# Side chain by side chain: a nanobody against flavin reductase

Let's begin with a phenylalanine on a helix of our target, flavin reductase, right beside an arginine. Around that aromatic ring, helices, a short strand and loops made up the site for a designed nanobody.

Here is the target: MTHHLPSQAAPTLLIGSTGPLGRALLTEAAETDVPIRAFARNPAALSSLSIDAVRGDVRDRDSLTAALEGISQVICVLGSRPGKNDTHLLEEGTRNLLAAMGDAGAPRLIVVTGMGAGSSRGHGPFWYDALVRPTILRGVYADKEAQERLVMASELNWTIVRPAVLSEKPHMRTVIAKGELAPREKMGALTRDDVARFLLSELAEPEFTRQIAHVYTEKTR

And here is the starting binder: QVQLVESGGGVVQPGRSLRLSCAASGFLFRISALGWYRQAPGKQRELVASIEAGGGKTNYADSVKGRFTISRDNSKNTMYLQMNSLKPEDTAVYYCATLRQFGIDRSKPLHWGQGTQVTVSS

Backbone model:
Amino acid sequence: MTHHLPSQAAPTLLIGSTGPLGRALLTEAAETDVPIRAFARNPAALSSLSIDAVRGDVRDRDSLTAALEGISQVICVLGSRPGKNDTHLLEEGTRNLLAAMGDAGAPRLIVVTGMGAGSSRGHGPFWYDALVRPTILRGVYADKEAQERLVMASELNWTIVRPAVLSEKPHMRTVIAKGELAPREKMGALTRDDVARFLLSELAEPEFTRQIAHVYTEKTR
Amino acid sequence: QVQLVESGGGVVQPGRSLRLSCAASGFLFRISALGWYRQAPGKQRELVASIEAGGGKTNYADSVKGRFTISRDNSKNTMYLQMNSLKPEDTAVYYCATLRQFGIDRSKPLHWGQGTQVTVSS
């Protein structure tokens, strides 16, 4: 691991590092020797992972500025929970992040939002599109859509990633990524590990610079 | 820089076996899709076999199904092609290549090796 110290390859800042997708990304990055600086309100939650972790909060712009020192690339997998009093977390956090990245001269941002944001609405399972998203997740998706608008309006080299419904069930289906979905195309579920692998691939060899990437498994007919 | 180095080629009699290796460096091997291609004299380069990241789904050209097996060892950053029941029509230069794991252009290789010659003759 000493051959991967930041002086040889600058790390990528990971926001949302203690959440389920963030932890999947940290695991995958460690296995591929991709240097990550983990941003967390409580870095002790990551102490079992031999990683570079810094304390901070997306609502504290100064903490973001400090975390961005020496950083040119950011992955944001920050999420809010349905039914919590976090209705503007993503919007506020993203506004602070974009300002701090502008000040730091960090040009690359990959943000994970979710299926059902913007043009991906209606491409998920019927029960998700008809019942869960418009009721339980309504506030979460409004915040995600505000986050996307802020990111798209920025001058950064951004990528917005909209994964399908996340599932822990293993599968053998091919994971694909598309900018535009065909009419009636359904986004099959995928694992957090699948998304983590896509994020690292996009970081290393960008295909969706200033584009939206829908990431999913093909449904069987 | 991406480096792909093929080895294990040679001259063999029909019906025999060879194992090709592709040693890889300079990219995120574990999360990359990989493939073997071949080019016979006077013919276009063609896909022989591909393997998705993480040792997942494999695909084979019809002409090699049941005879060839693609595999990968992520701990050694190495991809393999086990070629059994070799036929004279398998004679070609074999190339390893990186492929896009995701995205629309998954059929286009990103990086190529230098190739290794396989000759099947009596």

Every structure and binding change you will meet came from a model's predictions, and none was measured. Numbering runs sequentially along each chain, without an antibody scheme.

At the start, the binder's CDR3 set F102 against that phenylalanine, target F198, and paired R100 with target E207. From CDR1, L28 and I31 lay around target L200, while R30 formed salt bridges with target E28 and E31. From CDR2, E52 reached target T174. Each variant was compared with the parent sequence, meaning the best design up to that point.

## E52S

For E52S, the predicted binding verdict was unfavorable. The binder's CDR2 glutamate had made a hydrogen bond to target T174, and with serine the model could not place the nanobody reliably. Serine can form hydrogen bonds too, but it may have been too short to reach. E52 stayed.

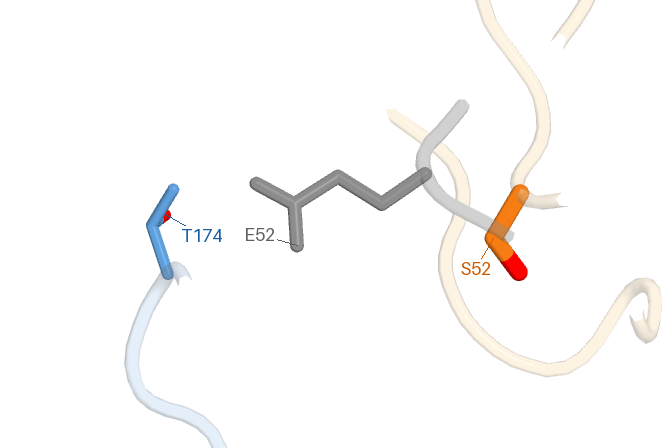
Binder E52S beside target T174, with the old side chain in gray, the new one in orange and target residues in blue. These views use one predicted model apiece and draw its polar contacts as dashes; the text counts only contacts that most of the models share.

## F102G

With F102G, in CDR3, predicted affinity for the target worsened. The ring had rested against target V175, R197, F198 and S201, spanning strand and helix. The variant had no trustworthy binding geometry. Glycine removes a broad hydrophobic surface and loosens the backbone, and either could have mattered, so the parent sequence was left as it was.

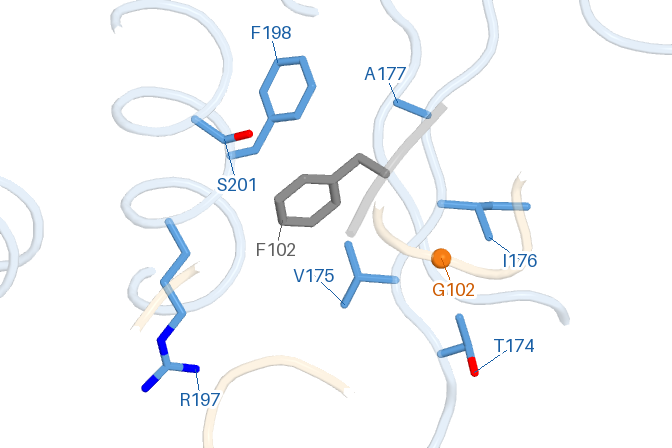
F102G laid onto the parent's pose, with target residues including V175, R197, F198 and S201.

## Q101H

Q101H, placed in the parent sequence, shifted modelled binding unfavorably. This CDR3 glutamine had only grazed target V175, yet histidine left the binder's placement uncertain. So light a contact does not explain the loss. Glutamine was retained.

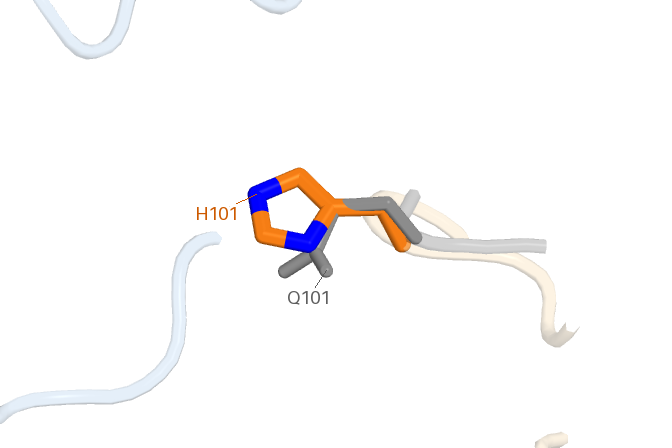
Q101H in close-up, with no target residue near enough to be drawn.

## R106N

Looking at R106N, the computed verdict on binding was unfavorable. The arginine, further along CDR3, had brushed target T174 and I176, and the asparagine variant settled into no dependable arrangement. It gave up length and a positive charge, but those faint contacts offer no clear cause. The substitution was dropped.

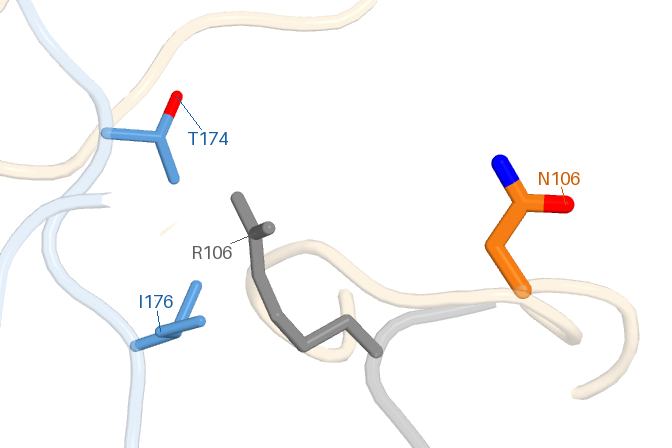
R106N overlaid on the parent's pose, beside target T174 and I176.

## K57I

Next came K57I, and predicted affinity improved. In CDR2, lysine had made only glancing contact with target T174, whereas isoleucine nestled against both M172 and T174. A compact hydrophobic branch plausibly suited the methionine and the threonine's methyl group better than a flexible, charged chain did.

Elsewhere, binder F102 gained a hydrogen bond between its backbone and that of target A177, so the benefit may have extended beyond CDR2. K57I was carried forward.

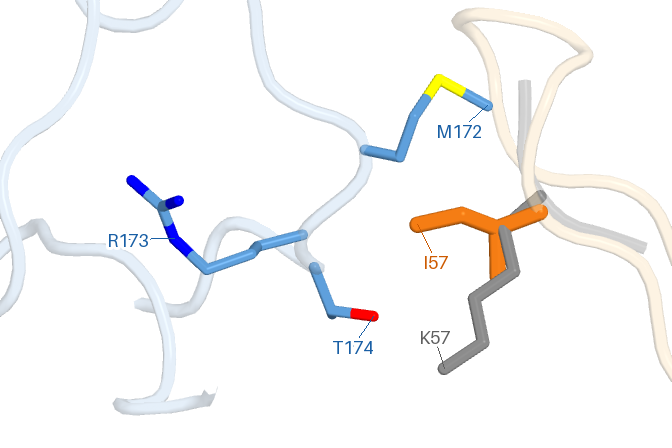
K57I alongside target M172, R173 and T174.

## L28V

Introducing L28V into this new parent moved predicted binding sharply downward. The CDR1 leucine had sat against target V34, L200 and A204, a nonpolar patch, and with valine no convincing complex emerged. Notice how conservative the substitution looks. Valine is also hydrophobic, but it is a carbon shorter and branches nearer the backbone, so it probably could not fill the same space. L28 stayed.

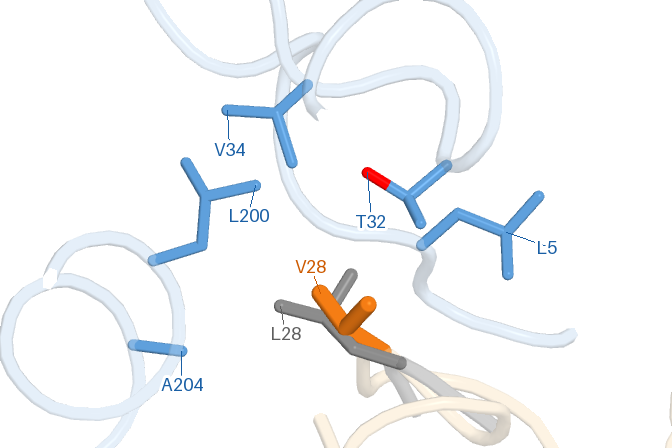
L28V among target L5, T32, V34, L200 and A204.

## I31Y

For I31Y, the modelled binding verdict was strongly unfavorable. This CDR1 isoleucine had fitted against R197, L200 and S201 on one face of a target helix. With tyrosine, the model could not say with confidence where the binder sat. A likely reading is that the large ring and its hydroxyl had too little room there. Isoleucine was kept.

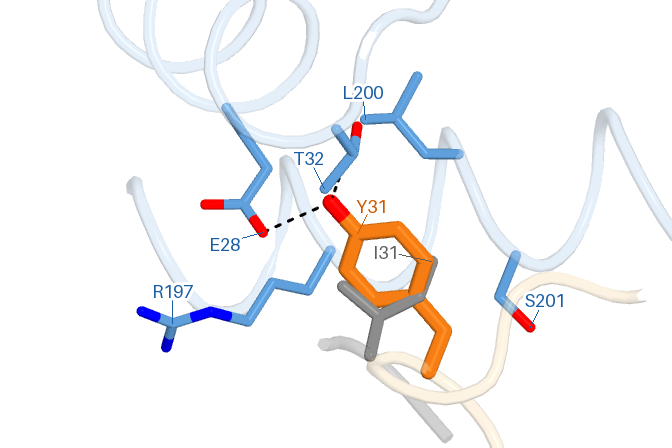
I31Y with target E28, T32, R197, L200 and S201.

## Q101F

Then came Q101F, and expected affinity fell. Glutamine's light touch on target V175 gave way to an unreliable pose. Both histidine and phenylalanine had now lost to glutamine, which hints that a ring here disturbed CDR3 between binder R100 and F102, though the contacts cannot establish that. Q101 remained.

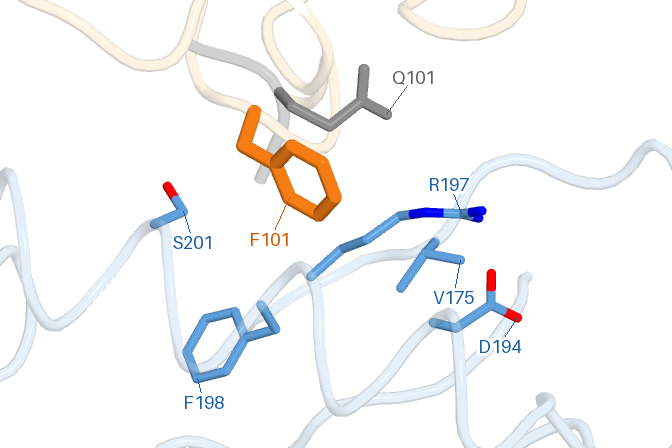
Q101F with target V175, D194, R197, F198 and S201.

## E52S in the K57I background

E52S, placed in the parent that now carried I57, shifted computed binding far in the unfavorable direction. Once more, glutamate had been hydrogen bonded to target T174, and serine gave no well-defined complex. Losses in two backgrounds suggest that the carboxylate, its reach or both mattered. E52 was kept again.

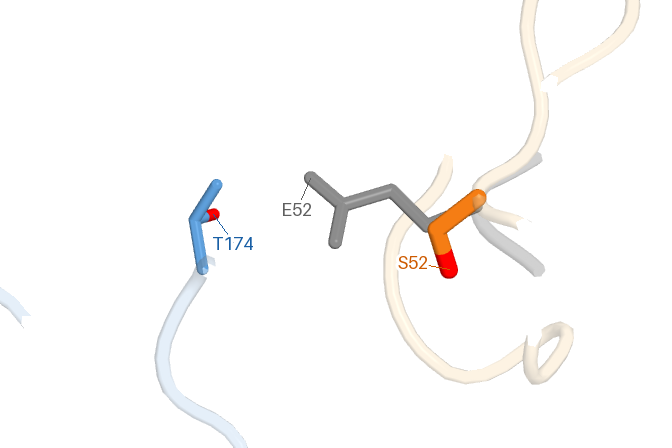
E52S in the I57 binder, next to target T174.

## G55N

Turning to G55N, the predicted binding verdict was strongly favorable. The CDR2 glycine had made no lasting contact with the target. Asparagine formed a hydrogen bond to the backbone of target H171 and leaned against M172. A short amide is a natural partner for exposed backbone, and it probably helped secure CDR2 to this loop.

Binder R30 lost its salt bridge with target E31, yet the variant still came out well ahead. G55N joined K57I in the parent sequence.

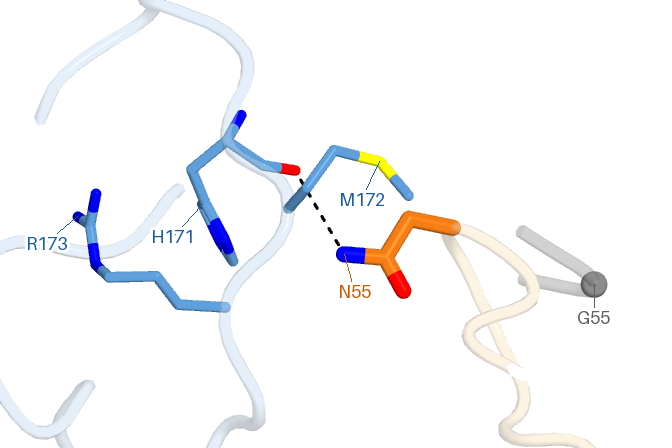
G55N beside target H171, M172 and R173, with the old binder laid onto the new pose.

## N55M

With N55M, modelled affinity worsened. Methionine preserved the contact with target M172 but lost the hydrogen bond to the H171 backbone. Compare the residues seen here: glycine offered no steady contact, methionine offered packing, and asparagine offered packing plus a hydrogen bond. That polar interaction seems to have set asparagine apart, and N55 stayed.

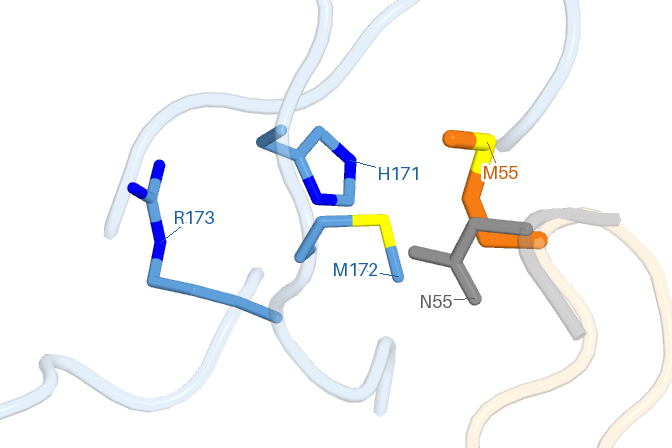
N55M next to target H171, M172 and R173.

## R30K

Putting R30K into the parent sequence weakened predicted binding. The CDR1 arginine had lain against target E28, E31 and T32, with a salt bridge to E28, despite the nearby positive charge of target R197. Lysine held on to T32 alone. Since the charge was unchanged, arginine's longer reach and broad guanidinium group were the likely difference. R30 was retained.

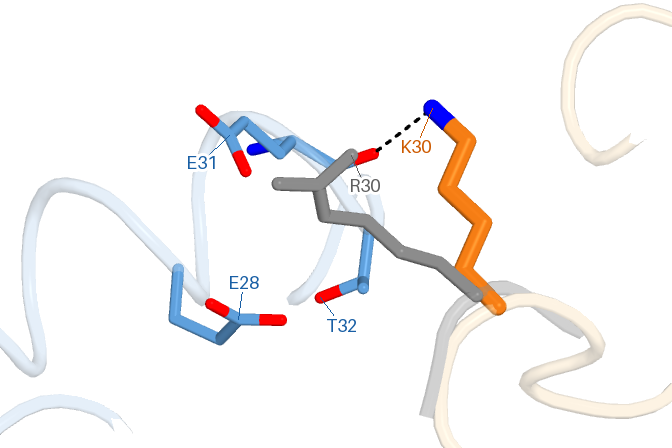
R30K with target E28, E31 and T32.

## R106P

For R106P, the computed binding verdict was favorable. Arginine had only skimmed target T174, and proline made no consistent target contact at all. The pose shifted, however, and binder F102 picked up a contact with target I176.

Remember that asparagine had fared worse here, albeit in an earlier parent, so simply removing arginine is an unlikely explanation. Proline restricts the backbone and may have shaped CDR3 to present F102 better. R106P was carried forward.

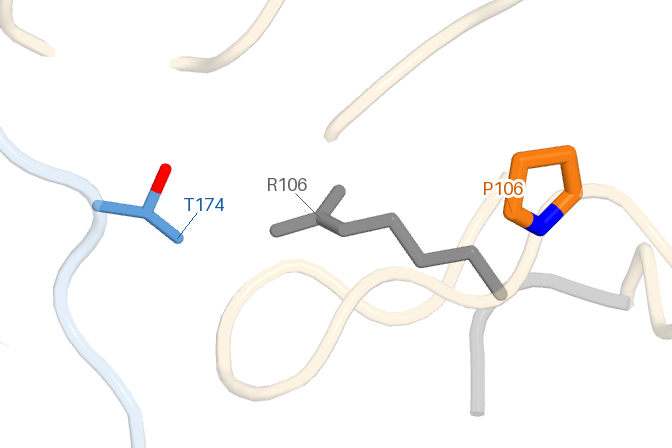
R106P shown with target T174.

## I57H

With I57H, predicted affinity declined. In this parent, the CDR2 isoleucine rested on target M172 and R173, while histidine scarcely reached M172. Like lysine before it, histidine is more polar than isoleucine, which fits a preference for an aliphatic side chain here. I57 stayed.

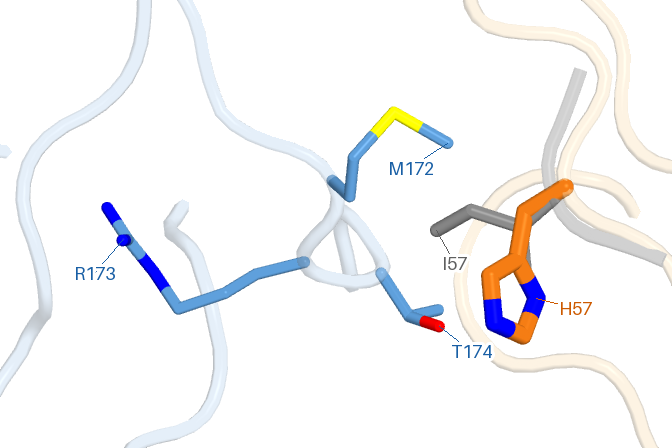
I57H beside target M172, R173 and T174.

## G55N/K57I/R106P

The highest-ranked design carried G55N/K57I/R106P. Its predicted binding was far better than the starting design's, and its interface was modelled with confidence.

Here is its sequence: QVQLVESGGGVVQPGRSLRLSCAASGFLFRISALGWYRQAPGKQRELVASIEAGNGITNYADSVKGRFTISRDNSKNTMYLQMNSLKPEDTAVYYCATLRQFGIDPSKPLHWGQGTQVTVSS

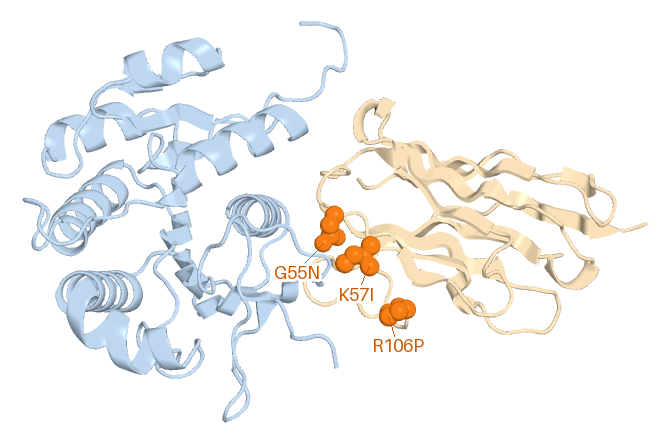
The whole final complex, with the target in pale blue, the binder in pale orange and the G55N/K57I/R106P side chains as orange spheres.

So what did this target want from a binder? First, the predictions favored well-fitted hydrophobic side chains. Binder L28 covered target V34, L200 and A204, and binder I31 met target E28, R197, L200 and S201. The aromatic F102 lay between the target's strand and the helix bearing F198, with its backbone bonded to target A177.

Second, they favored arginines facing acidic residues. Binder R30 paired with target E28, and binder R100 with target E207, although R100 was never varied.

Third, they favored a mixed CDR2 surface along the target loop. Binder E52 hydrogen bonded to target T174, and the aliphatic I57 lay on target M172 and R173. Binder N55 offered an amide to the loop's backbone, where its partner in the final complex was target R173 instead of the earlier H171. In CDR3, proline was preferred at 106, perhaps for the shape it gave the loop.

As for what to avoid, the predictions went against shrinking binder L28, E52 or F102, against the rings tried at 31, 57 and 101, and against lysine at 30 or 57, methionine at 55 and asparagine at 106. Even leucine to valine and arginine to lysine lowered predicted binding, so the modelled site favored a match in reach and shape as well as in chemistry.